Student: The target is a Streptomyces histidine kinase/HSP90-like ATPase domain-containing protein, possibly just one domain of it. The site lies mostly on beta strands, with some loops and a little helix.

Target sequence: MRIAAPLKARDARAEVSRLLAGVAGERCVNDALLVVSELISNADRHGGGLREFAAGVEDGHLWLEVADHSEVLPESAAHDPLVPGGFGWSLVRRLSAEARIRPWTAGDGPGKTIVVSLRLE

Starting nanobody (VHH), our first baseline: EVQLVESGGGLVQPGGSLTLSCAASGSTSRILYMAWYRQAPGKKRELVAGITRRGIANYMDSVKGRFTISRDNAKNSVYLQMNSLRAEDTAVYYCAAEEMVPPDTDEEIIYWGQGTLVTVSS

A model of the two together, with the target as the first chain:
């Protein structure tokens, strides 16, 4: 599923809950919802706004993708001890099997897509 | 390892259309991003369009509105629909695939096809 902005974190969490119903345990679902919330919050607070959200289940993994409008990497904001929020990029990295930031500057203006995968075991 | 096989290149008139295809084989489960690059003689290779595993796409300015990238994960294939072709679109087009890597590494693992020639000529 792919959803263009505007999209609230609660709506993204609801869609991910639906995707995982019957295919993942409660702990895995809770971890996925935390990652979704952090990715959307990052796009809104540090990424110049959400551009697009995508999610899907494939090969025993949940794939989450968040596109925003900023080339600023989430790791910079996440490790600043003076920034409140607590869940930055380090939480995403701990809960994800893999994560990748794919920046771009052509066509659609400055931006990036954050791609994460979570194992559904 | 991932292997990429491109097809669909050829000679076309200005204003015409062409569809490029790229099929990926091998260890494709970790491919996060597939893209088309192009290189004209004497020019740098440039990103034309890319698409993520879940379908988020991006395009270079000069092709936006004319080119559409799409992806079929069941077939491990990516396509570039090229419309309203111009002489400046003449280039060798390369399919590329990027693999997921651990988040704390600087490395990029990118696989390349051998290229397919697109010639736009009167």

How is each mutant assessed?

Tutor: Every structure and binding outcome comes from computer models of the complex, with nothing measured. Residues are numbered sequentially along each chain, without an antibody scheme, and all mutations are in the binder.

Student: What does I56L/N58E do in CDR2?

Tutor: Computed binding goes down. Binder I56 rests against target R2, E52, A54, E65 and A67, and leucine loses A67. Binder E58 keeps the contact with target W104 and adds hydrogen bonds to the target backbone at T105 and A106. Poorer fit at 56 may outweigh those bonds, though neither mutation is isolated.

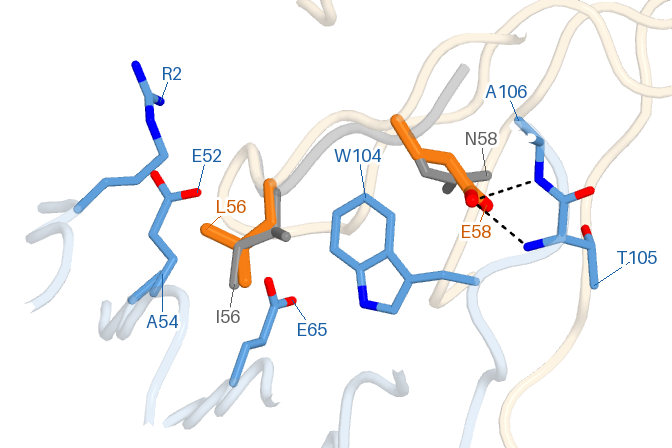
I56L/N58E, with old side chains gray, new ones orange and target residues blue, including E52, E65 and W104. These views use one predicted model apiece and draw its polar contacts as dashes; the description keeps to bonds found in a majority of the models.

Student: And R30H/Y33G/I56N?

Tutor: It is predicted to bind far more weakly, and cannot be placed reliably on the target. In the baseline, binder R30 forms a salt bridge with target E98, Y33 lies against target R102, and I56 provides nonpolar packing. Replacing all three plausibly removes too much support.

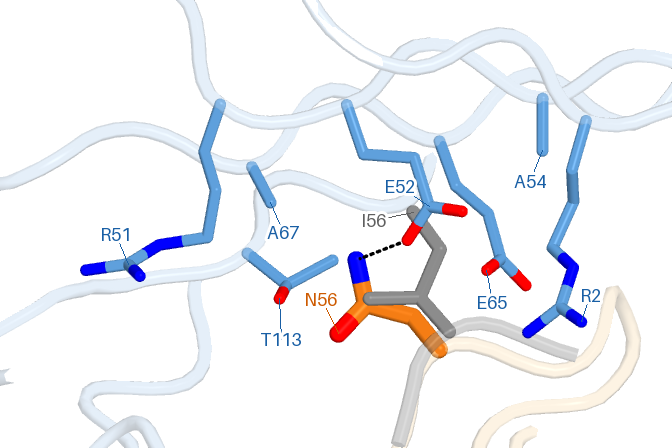
I56N with target E52, A54, E65 and A67.

Student: What about R54Y/Y59R?

Tutor: Computed binding is about unchanged, so the baseline stays. At 54, a salt bridge to target E58 becomes a hydrogen bond, while packing against target G56, W63 and E65 persists. Position 59, previously peripheral, gains a backbone hydrogen bond with target G107. The charge at 54 looks dispensable.

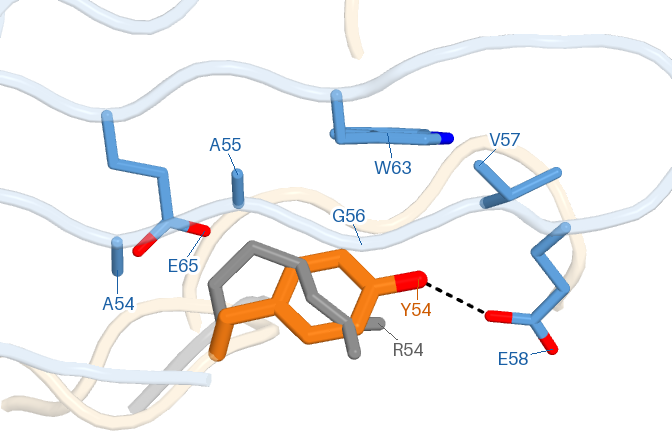
R54Y with target G56, E58, W63 and E65.

Student: How does E108Y in CDR3 fare?

Tutor: This mutant is predicted to bind more tightly and becomes the baseline. Glutamate's salt bridge with target R100 gives way to tyrosine packing against that arginine and hydrogen bonding to the backbone of target I101. Aromatic rings pair well with arginine, which may explain the gain.

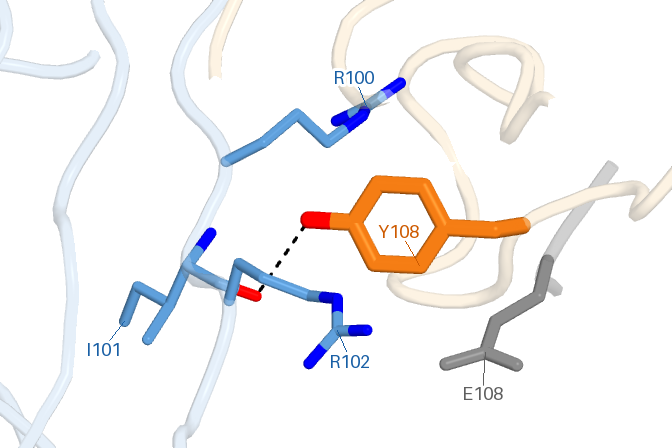
E108Y with target R100, I101 and R102.

Student: What happens with L32N/R54F/E99L?

Tutor: Computed binding goes up, and all three join the baseline. In CDR1, position 32 trades target R100 for W63 while keeping V115. Binder F54 gives up the salt bridge to target E58 but covers target A55, G56, W63 and E65, a patch that plausibly suits a flat ring. Position 99 goes from no stable contact to grazing target R100. The credit cannot be divided among them.

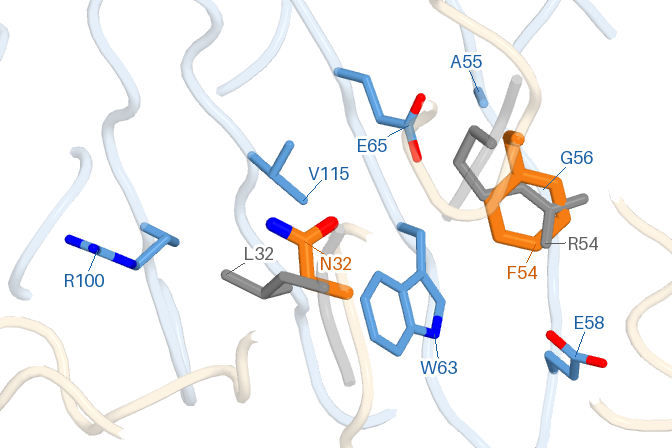
R54F and L32N with target A55, G56, W63 and V115.

Student: And I31V/Y33R/Y108F?

Tutor: Predicted binding goes down. Position 31 only brushes target W63 either way. At 33, a ring lying against target R102 becomes a positive charge beside it, so repulsion is a likely contributor. The ring at 108 also shifts from target R100 to R102.

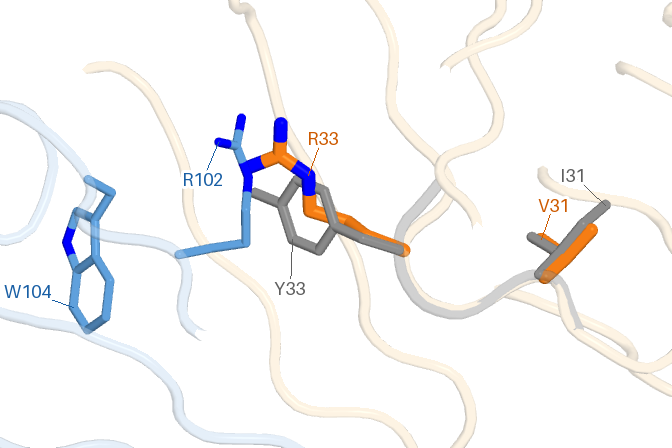
Y33R and I31V with target R102 and W104.

Student: What does P103V do alone?

Tutor: Computed binding holds roughly level, and the baseline keeps proline. Both side chains touch target R93, in the helix. Valine exchanges packing on target E98 for A97, and the backbone hydrogen bond moves from target R93 to A97, apparently an even trade.

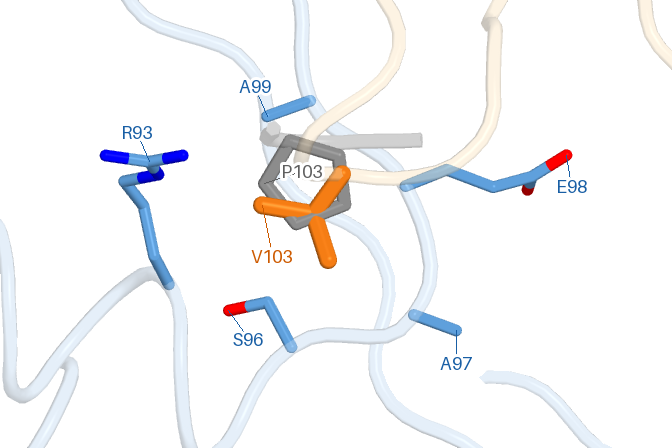
P103V with target R93, A97 and E98.

Student: How about T52S/F54Y?

Tutor: The pair is predicted to bind more weakly. Serine retains threonine's hydrogen bond to target E65 but, lacking the methyl group, stops packing against it. Binder Y54 keeps the ring contacts and adds a hydrogen bond to target E58. The missing methyl may matter, although burying tyrosine's hydroxyl could also carry a cost.

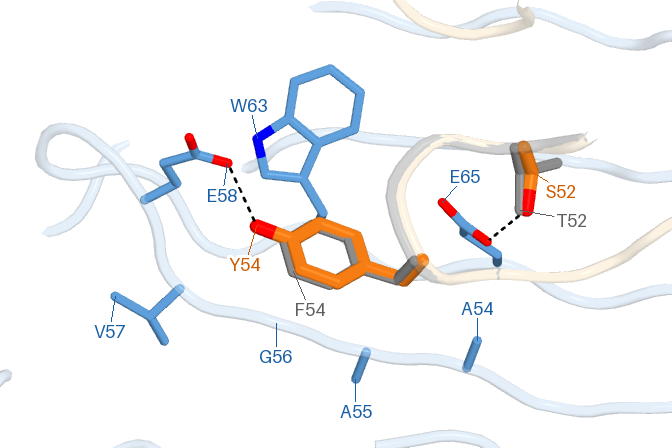
F54Y and T52S with target E58, W63 and E65.

Student: What comes of F54L/P102L/P103G?

Tutor: Computed binding goes down sharply. Binder L54 still covers phenylalanine's patch, and position 102 remains marginal, but G103 loses proline's contacts with target R93 and E98. Binder N32 and M100 also leave target V115. Removing two neighboring prolines may make CDR3 too flexible.

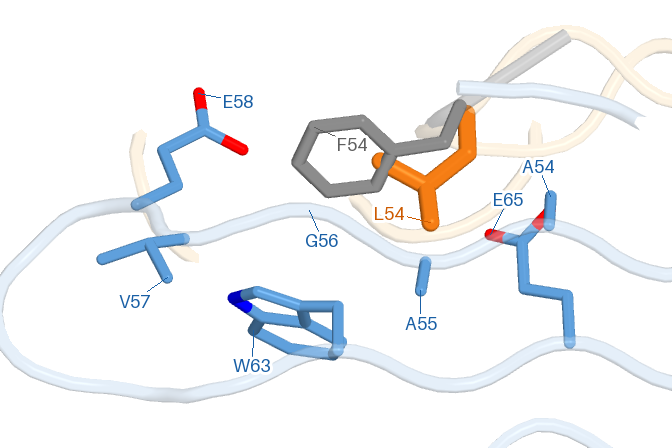
F54L with target A54, G56, W63 and E65.

Student: And S29K/I56W/P103I?

Tutor: That mutant is predicted to bind much more weakly. Binder K29 closes in on target D59, and I103 still touches target R93 but loses the backbone bond. Tryptophan at 56 abandons target A54, E65 and A67 for R2 and W104. Binder R53 and F54 both lose their backbone hydrogen bonds to target E65, suggesting that the bulky ring displaces CDR2.

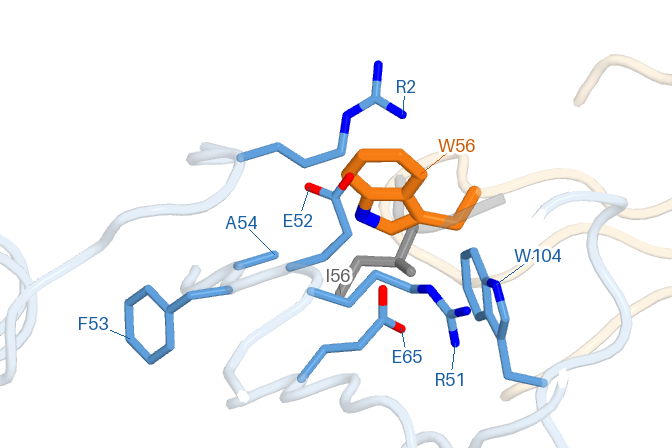
I56W with target R2, E52, E65 and W104.

Student: What about G55T/L99G/M100L?

Tutor: Modelled binding goes down. Binder T55 adds a hydrogen bond to target R2, while G99 loses a faint contact with target R100. At 100, leucine keeps target W63, E98 and V115 and gains R100, but misses A99 and V116. Methionine's longer, unbranched chain may fit these strands better.

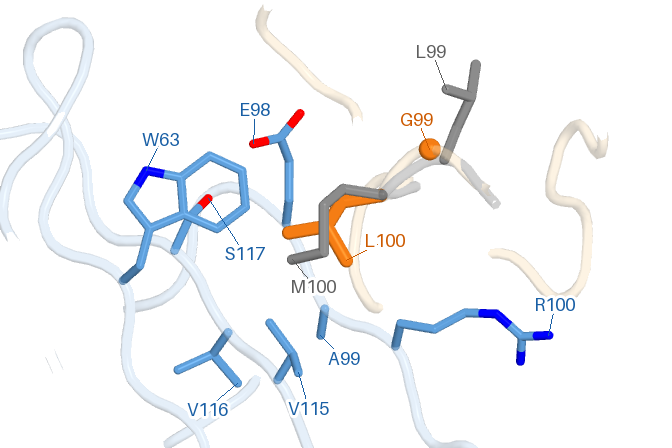
M100L and L99G with target W63, A99, V115 and V116.

Student: What is the effect of T52A?

Tutor: It is predicted to bind more weakly. Threonine both hydrogen bonds to target E65 and nestles against it, whereas alanine scarcely reaches it. Binder G55 also loses its backbone bond to target R2. This single mutation supports a role for threonine itself, probably through both its hydroxyl and its methyl.

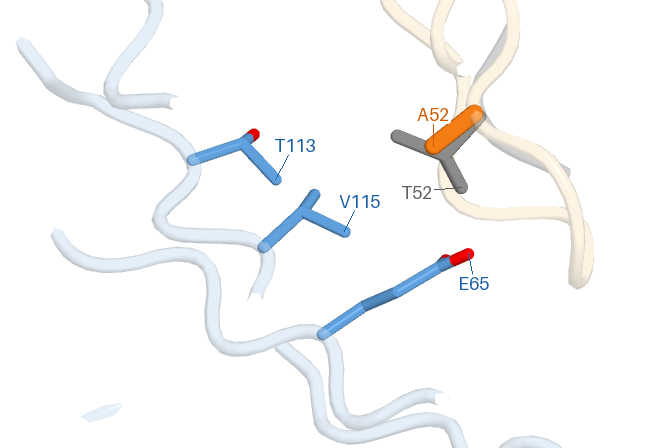
T52A with target E65, T113 and V115.

Student: And R53S/F54W/D104K?

Tutor: Computed binding goes down a long way. Two salt bridges disappear, binder R53 with target E58 and binder D104 with target R93, and position 53 also leaves target W63. Tryptophan at 54 keeps the old contacts and adds target V57. The lost charge pairs are a plausible cause, though tryptophan's bulk cannot be excluded.

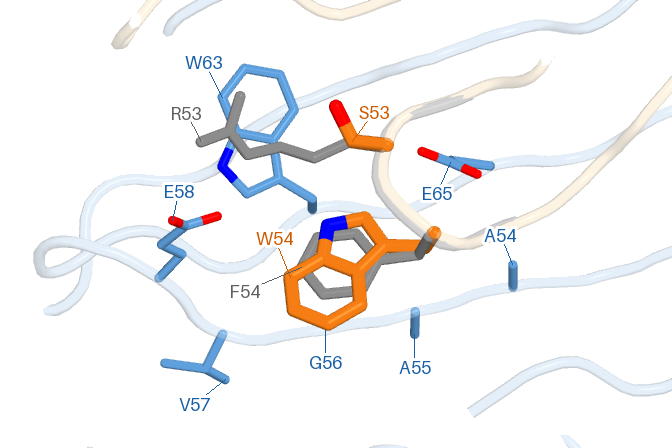
F54W and R53S with target V57, E58, W63 and E65.

Student: How does S29Y/N58G/V101P do?

Tutor: The models have it binding far more weakly. Position 29 stays at the fringe, while glycine at 58 gives up asparagine's packing against target W104. Proline at 101 touches target R100 but loses valine's backbone hydrogen bond with target A99, perhaps because it has no amide hydrogen to donate.

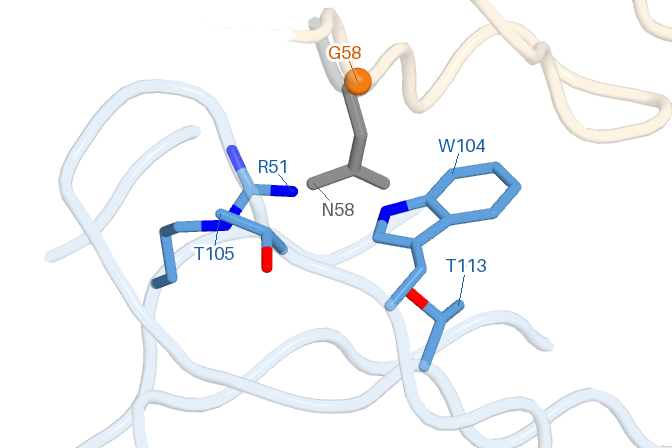
N58G with target R51, W104 and T105.

Student: What about F54T/G55K/I56M?

Tutor: Computed binding goes down steeply, and no trustworthy arrangement of the complex emerges. The baseline residues span target W63, E65, R2 and A67. With the new contacts unknown, we can only infer that changing this whole stretch spoils the fit of CDR2.

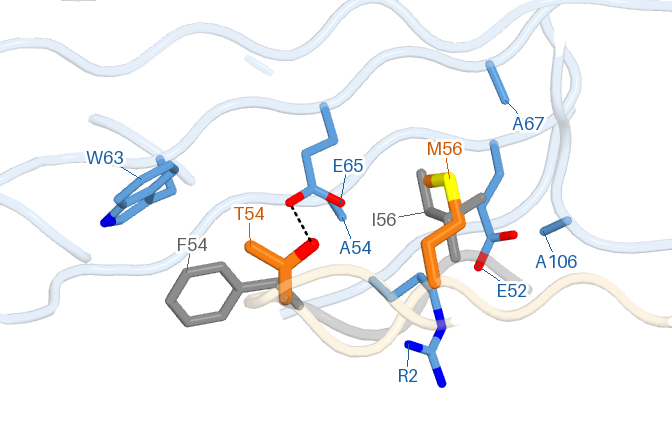
I56M and F54T with target R2, W63, E65 and A67.

Student: And A57I/Y108E?

Tutor: This mutant is predicted to bind more tightly and becomes the baseline. Position 57 keeps its backbone hydrogen bond to target R51. Like tyrosine, binder E108 lies against target R100, but it also forms salt bridges with target R100 and R102. Tyrosine beat glutamate earlier, so either the intervening mutations alter that preference or I57 helps in a way the contacts don't reveal.

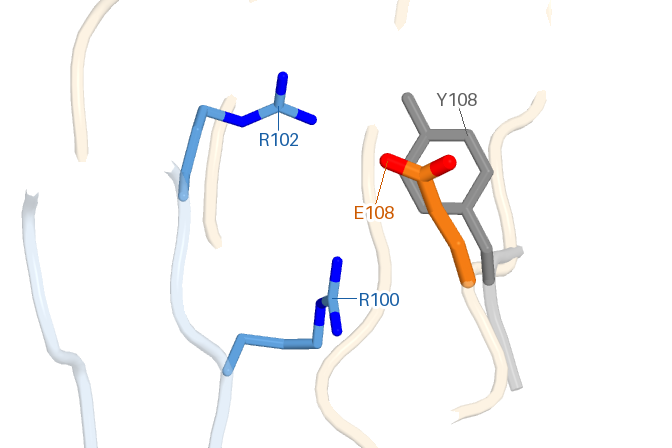
Y108E with target R100 and R102.

Student: What does T52Q/I56V do?

Tutor: Predicted binding goes down greatly. Glutamine touches target E65 and T113 but lacks threonine's hydrogen bond to E65. Valine retains only target E52, losing isoleucine's contacts with A54, E65, A67 and T113. Both losses may contribute.

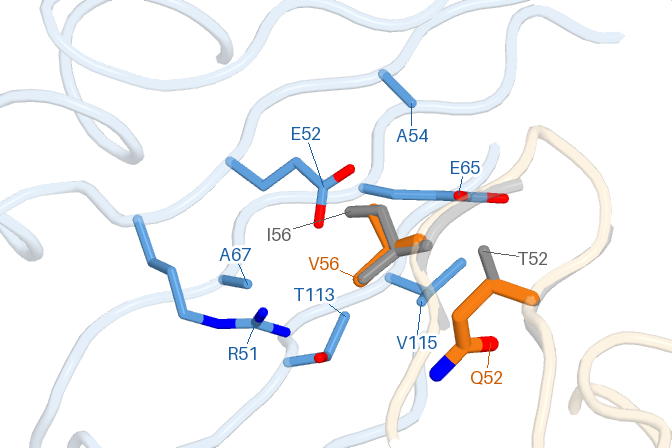
I56V and T52Q with target E52, A54, E65, A67 and T113.

Student: Which design is best overall?

Tutor: The one carrying L32N/R54F/A57I/E99L, with position 108 back at its original glutamate. It is predicted to bind far more tightly than the start, with a confidently modelled interface.

Final sequence: EVQLVESGGGLVQPGGSLTLSCAASGSTSRINYMAWYRQAPGKKRELVAGITRFGIINYMDSVKGRFTISRDNAKNSVYLQMNSLRAEDTAVYYCAAELMVPPDTDEEIIYWGQGTLVTVSS

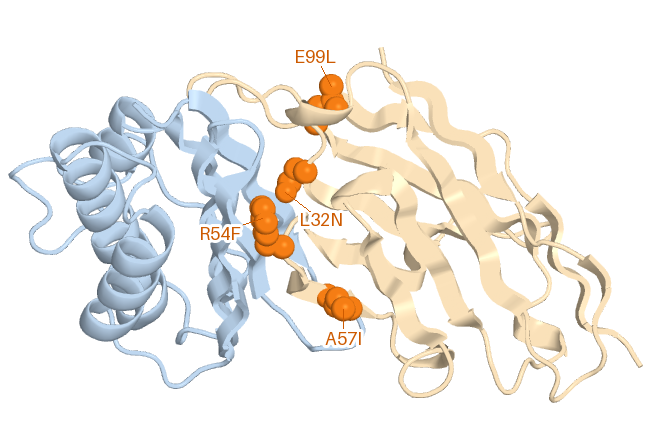
The whole final complex, with the target pale blue, the binder pale orange and side chains that differ from the start as orange spheres.

Student: So what does this target want from a binder?

Tutor: The predictions favor a CDR2 fitted closely around target E65: threonine at 52 for hydrogen bonding and packing, backbone bonds from 53 and 54, phenylalanine at 54 beside target W63, and isoleucine at 56 over target A54 and A67. In CDR3, they favor methionine at 100 reaching target V115 and V116, and a backbone at 101 able to bond with target A99.

Complementary charges surround that core: binder R30 with target E98, binder R53 with target E58, binder D104 with target R93, and binder E98 and E108 with target R100 and R102. Those last two arginines also accept tyrosine, at binder 108 and 33 respectively.

Most of these preferences are inferred from combined mutations. With that caution, the predictions argue against a positive charge facing target R102, reshaping the side chains at 52 or 56, dropping the salt bridges at 53 and 104, or removing both CDR3 prolines together.